The target is xanthine phosphoribosyltransferase from Oceanospirillales.

Target sequence: MAEAADHQGSYHQEMHISWEEFHRDARALAEMLKDREWKGMLAITRGGLGPATVLSRELDITHVDTICITSYDHQDQGELQLLKSISLEDGGEGWLVVDDLVDTGKTIQLVKEILPQAHVAALYAKPKGEDMADTYLTRVDQKCWVFFPWEE

Starting nanobody, numbered sequentially along the chain: EVQLLESGGGLVQPGGSLRLSCAASGRTSSLLIMGWFRQAPGKGREFVATIFWKSGITYYGDSVKGRFTISRDNSKNTAYLQMNSLRAEDTAVYYCAAARQVPPFLEDAEGYDYWGQGTQVTVSS

Predicted starting complex, target first:
């Protein structure tokens, strides 16, 4: 029997996630987060929008908002541009912040500076950024390229 | 309460450089961002730059990107604005600003809780 993932060496290079696999993983992540009640949820756009769709339903969270962070190549140091933030009381205590993948953790670092009391969750995390997520479902190799179903 | 005090303004020739400082005092431990706005005669306040206090991550207005550098010294509760390659259109009163919550848009002056009294920068030959 081949490896359970049945990928042709893609664990080090590519990981293609179907809609069905994504839905199953997002529900599994929601199970890890059901141990408390949430005041609201923020998706880190755009990647967090998919997981937020499933998580908000599974966790019964109706107040869903976004924090919009992107990157521009023509900024000299820049890597991150904060297009839209959100002002929350108590540093975001009781709020769940969701992303699809944590790579280096730079986006999460900014989010935690803005909302130091919020809980950050992701589906997948790579080694360089895994310590920045408070909860994540699956560790993925640093060199693996992850293709989410909405990206195909 | 937080008090902001700007310094370093003055008269400079086109192409010159100037460094502004903004010292924060009072209950500064709650500040998340600190930055600069400027106001030229007859215009509204223009976003110049903001720095995130803990991480040091910076954002710049389009008109100053590449020429100005914002930095901070956490031990002195002070932010700095290094202004290089100054032009006549940089002439303005420069205001230090700070906030305890990050506003939805960093460029919106209404999102900042504390303001200094301003320091004049004049670029003239």
């Amino acid at each position: 029997m081949a490896e359970a993932a049945d990928h042709q060496g893609s664990y080090h290079q590519e990981m293609h996630i179907s809609w069905e696999e994504f839905h199953r993983d997002a529900r599994a992540l929601a199970e890890m987060l059901k141990d408390r009640e949430w005041k609201g949820m923020l998706a880190i756009t755009r990647g967090g929008l998919g997981p937020a769709t499933v998580l908000s339903r599974e966790l019964d969270i109706t107040h869903v908002d976004t924090i919009c962070i992107t990157s521009y190549d023509h900024q000299d140091q820049g890597e991150l541009q904060l297009l839209k933030s959100i002002s929350l009381e108590d540093g975001g205590e009781g709020w769940l912040v969701v992303d699809d993948l944590v790579d280096t953790g730079k986006t999460i670092q900014l989010v935690k500076e803005i909302l130091p009391q919020a809980h950050v969750a992701a589906l997948y995390a790579k080694p360089k950024g895994e310590d920045m997520a408070d909860t994540y479902l699956t560790r993925v190799d640093q060199k693996c390229w992850v293709f989410f179903p909405w990206e195909e | 309460e937080v008090q902001l005090l700007e310094s370093g303004g003055g008269l400079v020739q086109p192409g010159g450089s100037l460094r502004l400082s903004c010292a924060a005092s009072g209950r500064t431990s709650s500040l998340l961002i600190m930055g600069w706005f400027r106001q030229a005669p007859g215009k509204g306040r223009e976003f110049v730059a903001t720095i995130f206090w803990k991480s040091g991550i910076t954002y710049y207005g389009d008109s100053v990107k590449g020429r100005f550098t914002i930095s901070r010294d956490n031990s002195k509760n002070t932010a700095y604005l290094q202004m290089n390659s100054l032009r006549a259109e940089d002439t303005a009163v420069y205001y230090c600003a700070a906030a305890r919550q990050v506003p939805p848009f960093l460029e919106d002056a209404e999102g900042y809780d504390y303001w200094g009294q301003g320091t004049q920068v004049t670029v003239s030959s």

Every structure described here, and every gain, loss or tie in binding, is a computational estimate, not a measurement.

The first candidate carries P104L, in the binder's CDR3, where Pro104 makes a backbone-to-backbone hydrogen bond with the target's Ser85. After P104L, the binder is predicted to bind more loosely than the starting design. It has no reliable modelled position on the target, so the contacts of Leu104 are unknown. Leucine frees a backbone that proline restrains, which may be a cost in this setting.

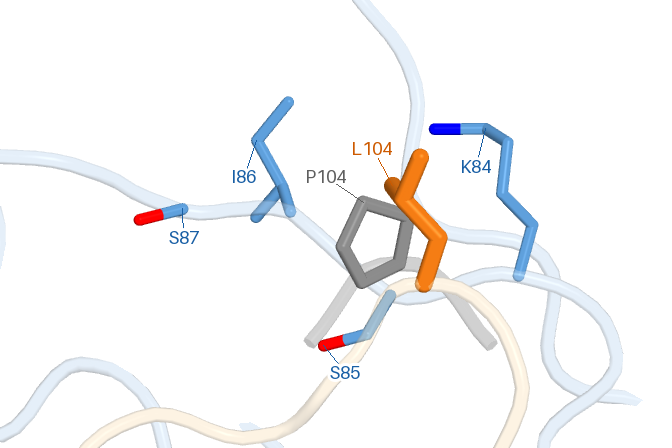
P104L near the target's Lys84, Ser85, Ile86 and Ser87, with the old side chain in gray, the new one in orange and target residues in blue. Only one of the repeated predictions is pictured each time, with dashes for its possible hydrogen bonds; the text follows the consensus of the predictions, so the two can differ.

F52Y alters CDR2, where the binder's Phe52 lies against the target's Leu82 on a strand and Leu110, Glu113 and Ile114 on a helix. In the event of F52Y, affinity for the target is expected to decrease sharply. No dependable complex emerges. Tyrosine adds only a hydroxyl, but burying that group among mostly hydrophobic neighbours could crowd them and leave it without a hydrogen-bond partner.

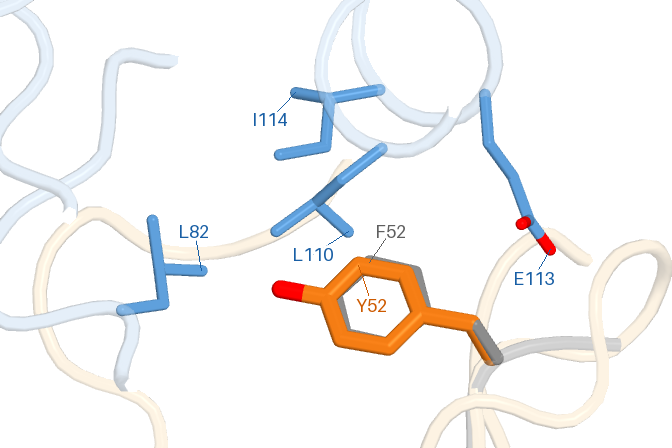
F52Y overlaid on the earlier pose, with target residues Leu82, Leu110, Glu113 and Ile114.

V102A+P104E changes two CDR3 residues. The binder's Val102 touches the target's Ile114 and hydrogen-bonds through its backbone to Ser87, while Pro104 pairs with Ser85. The V102A+P104E change is predicted to hurt binding. The binder's placement becomes uncertain, and this candidate alone cannot separate the effect of a smaller side chain at 102 from that of a negative charge at 104.

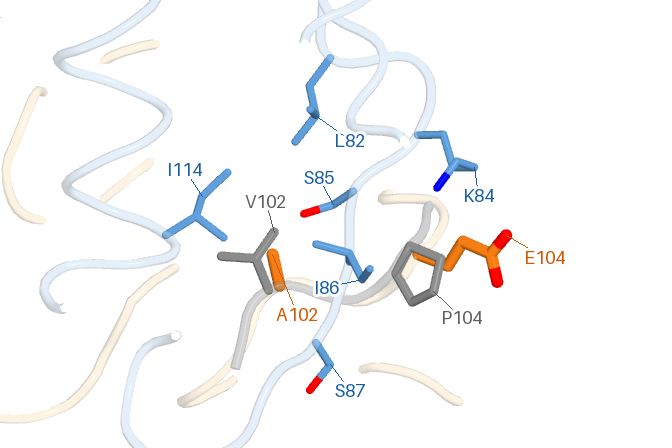
V102A+P104E beside target residues including Lys84, Ser85, Ser87 and Ile114.

In L32K+S55T, the binder's Leu32 in CDR1 only grazes the target's Glu113 and Ile114, whereas Ser55 in CDR2 hydrogen-bonds to Glu113 through both backbone and side chain. Given L32K+S55T, the model would expect binding that is greatly diminished. No clear arrangement is found. Threonine keeps the hydroxyl, but its methyl group might disturb the local geometry, or the lysine might sit poorly near Ile114.

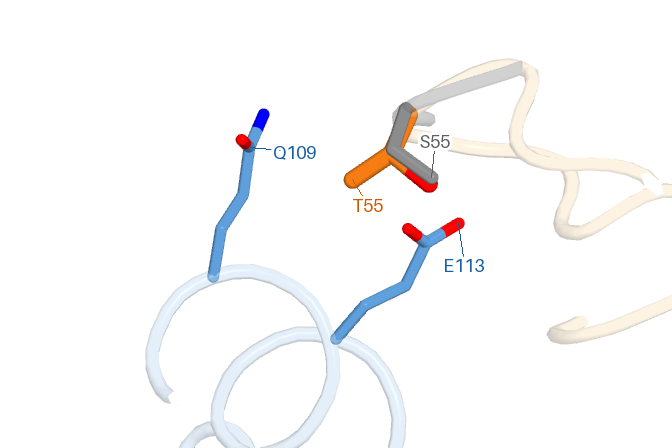
S55T overlaid on the earlier pose, with the target's Gln109 and Glu113.

L106F replaces a CDR3 leucine that rests on the target's Leu82. Carrying L106F, the modelled complex appears far less stable than the best design so far, and its geometry is unresolved. Both side chains are hydrophobic, so shape is the likelier problem: a broad, rigid ring may not fit where leucine does.

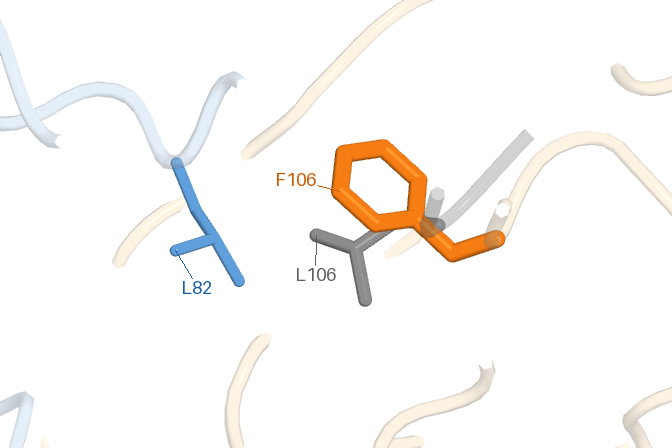
L106F next to the target's Leu82.

P104E+D108L replaces the binder's Pro104, the partner of the target's Ser85, and Asp108, a CDR3 residue with no lasting target contact. The predicted binding outcome for P104E+D108L, compared with the best design so far, is a large loss. The complex cannot be modelled with confidence. Both candidates containing Glu104 have fared badly, but it is never tested alone, and losing Asp108 could also alter the loop's shape.

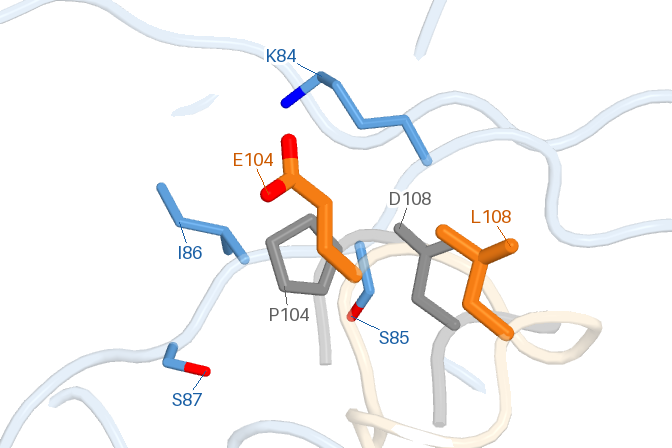
P104E+D108L, with target residues Lys84, Ser85, Ile86 and Ser87.

Q101D acts on the CDR3 glutamine that leans on the target's Ser87 and hydrogen-bonds to the backbone of Leu88. After Q101D, the binder is expected to bind much more loosely. Its new contacts cannot be established. Aspartate is shorter, negatively charged and normally unable to donate a hydrogen bond, so it may fail to engage this target loop as glutamine does.

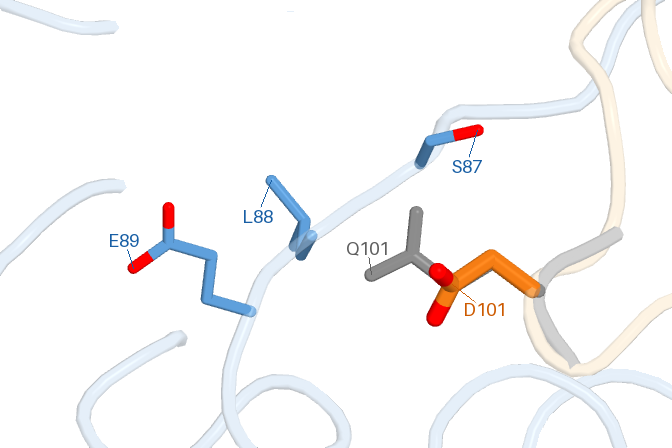
Q101D overlaid on the earlier pose, with the target's Ser87, Leu88 and Glu89.

L32F+S55K returns to the binder's Leu32, at the fringe of the target's Glu113 and Ile114, and Ser55, which hydrogen-bonds to Glu113. In the event of L32F+S55K, predicted affinity falls steeply. The model settles on no trustworthy pose. Lysine could in principle pair with the glutamate, but it gives up serine's short-range hydroxyl bond. The bulkier Phe32 may equally be responsible.

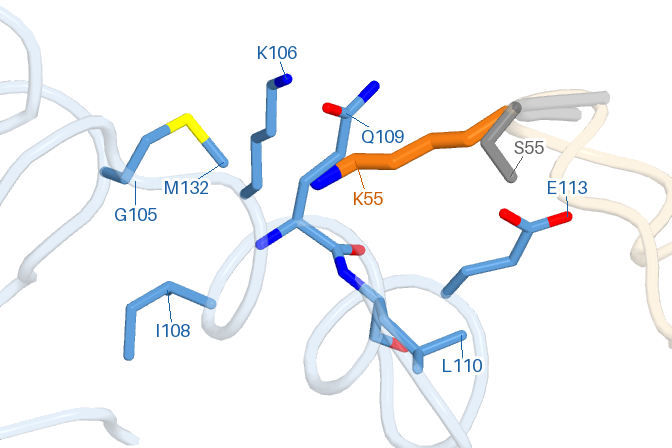
S55K overlaid on the earlier pose, among target residues including Lys106, Gln109, Leu110 and Glu113.

F52N puts a small amide in place of the binder ring that spans the target's Leu82, Leu110, Glu113 and Ile114. The F52N change is predicted to hurt binding severely. No firm binding mode remains. Asparagine would cover much less of this hydrophobic patch and, like tyrosine, would bring polar atoms into it.

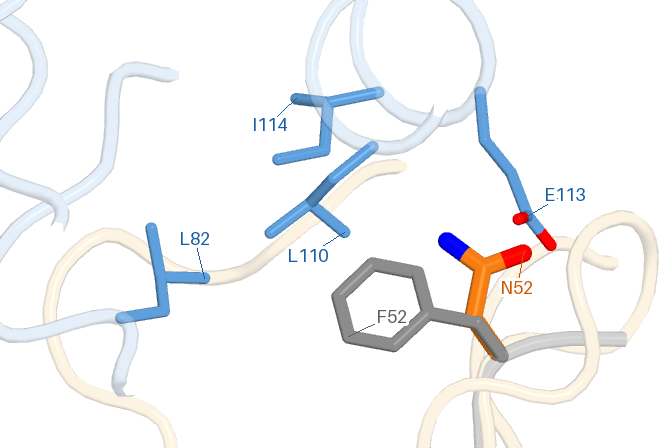
F52N overlaid on the earlier pose, with target residues Leu82, Leu110, Glu113 and Ile114.

Y59W concerns the binder's Tyr59 in CDR2, which lies along the target's Leu80, Gln81 and Leu82 and hydrogen-bonds to the backbone of both leucines. Given Y59W, the model would expect much weaker binding. It cannot place the binder reliably. Tryptophan's double ring may simply be too wide to lie against this stretch of strand.

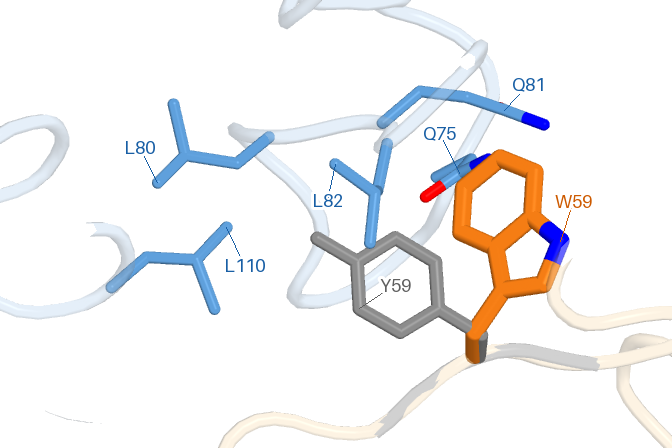
Y59W overlaid on the earlier pose, with target residues including Leu80, Gln81, Leu82 and Leu110.

F52E+P104Y changes both the binder's Phe52, seated between the target's Leu82 and helix, and Pro104, paired with Ser85. Carrying F52E+P104Y, the predicted complex appears far less stable than the best design so far. Its contacts are undefined. A carboxylate among hydrophobic residues and near the target's Glu113 is a plausible cause, although the part played by Tyr104 is unknown.

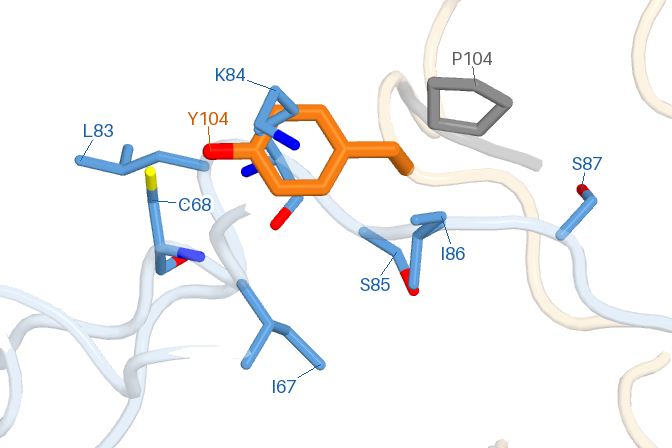
P104Y overlaid on the earlier pose, with target residues including Leu83, Lys84, Ser85 and Ile86.

F52R+S55V swaps two binder residues that meet the target's Glu113: Phe52, which also covers Leu82, Leu110 and Ile114, and the hydrogen-bonding Ser55. The computed binding outcome for F52R+S55V, against the best design so far, is a heavy loss. No convincing complex forms in the model. Arginine brings charge to a hydrophobic patch and valine has no hydroxyl to offer Glu113, so either swap could account for it.

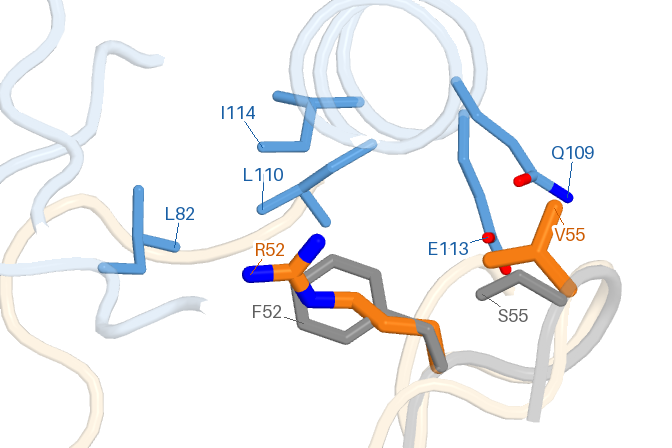
F52R+S55V overlaid on the earlier pose, with target residues Leu82, Gln109, Leu110, Glu113 and Ile114.

S30G+R100T alters the binder's Ser30 in CDR1 and Arg100 in CDR3, neither of which keeps a steady hold on the target. After S30G+R100T, the binder is predicted to bind more loosely, and its position is uncertain. Direct contacts do not explain this, though the swaps might affect loop shape. The starting nanobody is still the best design so far.

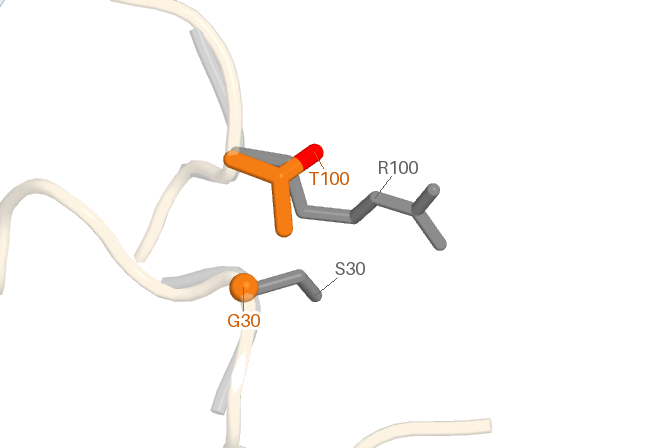
S30G+R100T overlaid on the earlier pose, with no target residue near enough to draw.

Y59F removes the hydroxyl from the binder ring that covers the target's Leu80, Gln81 and Leu82 and hydrogen-bonds to the backbone there. In the event of Y59F, affinity is expected to increase. Phe59 keeps the packing against all three residues without the hydrogen bonds. Those bonds perhaps did not repay the cost of stripping water from the hydroxyl. Together with the tryptophan result, this suggests that ring size and fit matter most here. Y59F is carried forward.

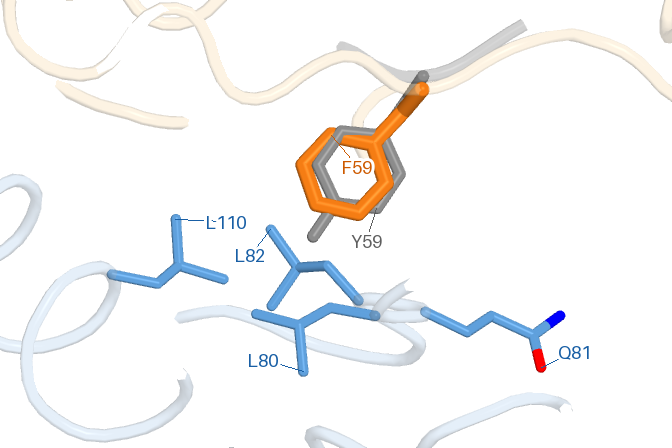
Y59F against the target's Leu80, Gln81, Leu82 and Leu110.

P104L is now made on the Phe59 design, again replacing the proline whose backbone pairs with the target's Ser85. The P104L change is predicted to be about neutral for binding. Leu104 keeps that bond and adds contact with the target's Lys84, and the binder's Ser55 now touches Gln109. However, the binder's Val102 loses its hold on both Ser87 and Ile114, so gains and losses may cancel. The same swap was unfavorable alongside Tyr59, which suggests that its effect depends on the rest of the interface. It is not kept.

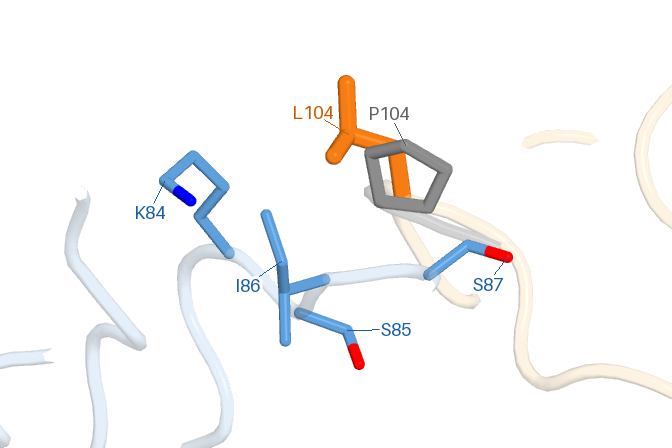
P104L beside the target's Lys84, Ser85, Ile86 and Ser87.

P104T+F105Y changes neighbours in CDR3: Pro104, bonded to the target's Ser85, and Phe105, which rests on Lys84. Given P104T+F105Y, the model would expect binding that is improved. Both new residues contact Lys84, and Thr104 preserves the backbone bond. The target's Ser87 gains a hydrogen bond from the binder's Gln101 while losing the one to Val102. Threonine and tyrosine may suit a lysine, with its hydrocarbon stem and charged tip, because each combines nonpolar surface with a hydroxyl. Neither swap can be credited alone, and both join Y59F in the best design so far.

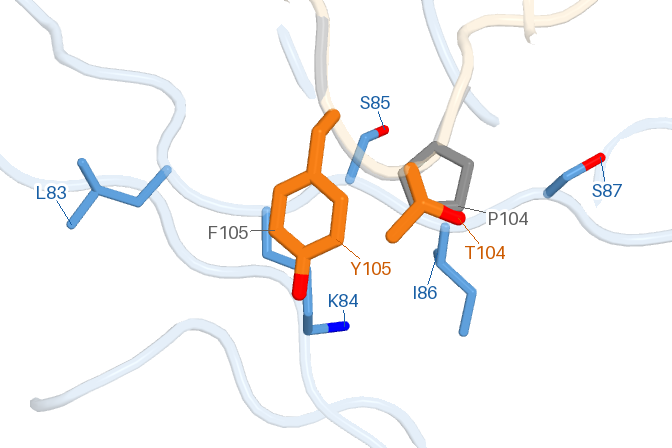
P104T+F105Y along the target's Leu83 to Ser87, including Lys84 and Ser85.

T104R+Y105I replaces those two binder residues, both in contact with the target's Lys84, with Thr104 also bonded to Ser85. Carrying T104R+Y105I, the modelled complex appears much less stable than the best design so far. The local contacts survive, but in CDR2 the binder's Phe52 loses its packing on Leu82, and Lys54 its packing on Glu113. Repulsion between arginine and Lys84, or loss of the aromatic ring, may shift the whole binder. Neither swap is retained.

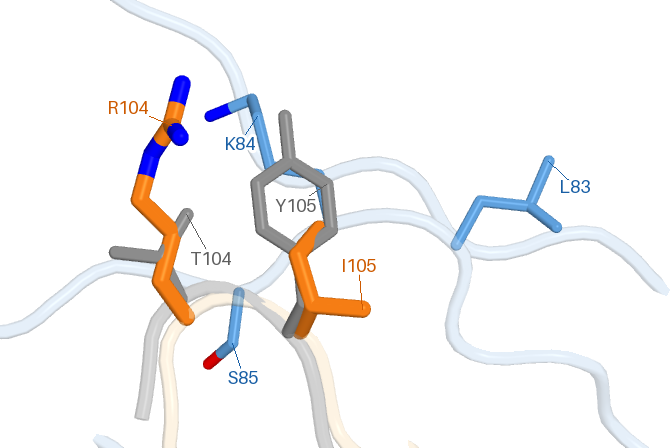
T104R+Y105I with the target's Leu83, Lys84 and Ser85.

V102A, made on the design with Phe59, Thr104 and Tyr105, trims the CDR3 valine that touches the target's Ile114. The predicted binding outcome for V102A, relative to the best design so far, is a gain. Ala102 still reaches Ile114, and the binder's Leu32 now packs against Glu113, so the smaller side chain may let the binder settle closer to the helix. The earlier loss with V102A+P104E may therefore reflect the glutamate or the different background. V102A is kept.

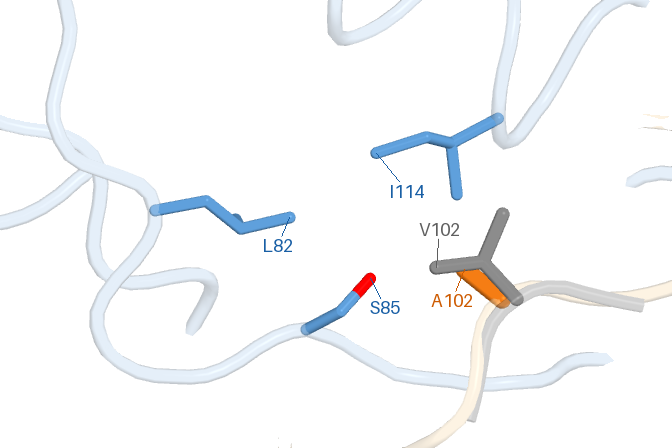
V102A near the target's Leu82, Ser85 and Ile114.

The best design overall carries Y59F+V102A+P104T+F105Y. It has a confidently modelled interface and is predicted to bind far better than the starting nanobody.

Final sequence: EVQLLESGGGLVQPGGSLRLSCAASGRTSSLLIMGWFRQAPGKGREFVATIFWKSGITFYGDSVKGRFTISRDNSKNTAYLQMNSLRAEDTAVYYCAAARQAPTYLEDAEGYDYWGQGTQVTVSS

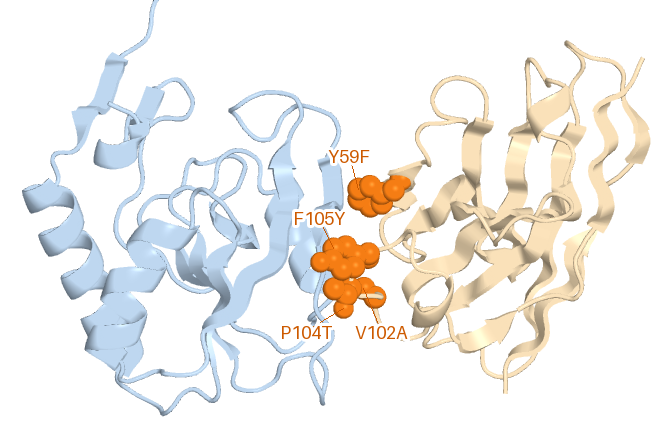
The whole final complex, with the target in pale blue, the binder in pale orange and the side chains that differ from the start as orange spheres.

The predictions favor a binder that covers the target's Leu82, Leu110 and Ile114 with closely fitted hydrophobic side chains. That means phenylalanine at binder positions 52 and 59, Ile57 against Leu110, leucine at 106 and a small alanine at 102. Polar or charged groups at 52 are disfavored, as are bulkier rings at 59 and 106.

Around this core, the predictions favor keeping the hydrogen bonds to the target's Glu113, made by the backbone of binder residues 53 to 55 and the side chain of Ser55, although that serine is only ever replaced alongside another swap. At the target's Lys84, Ser85 and Ser87, they favor glutamine at binder position 101, a backbone bond from 104, and threonine with tyrosine at 104 and 105. Charge is best avoided on this stretch of CDR3: aspartate at 101 weakens predicted binding, as does every paired swap that puts glutamate or arginine at 104.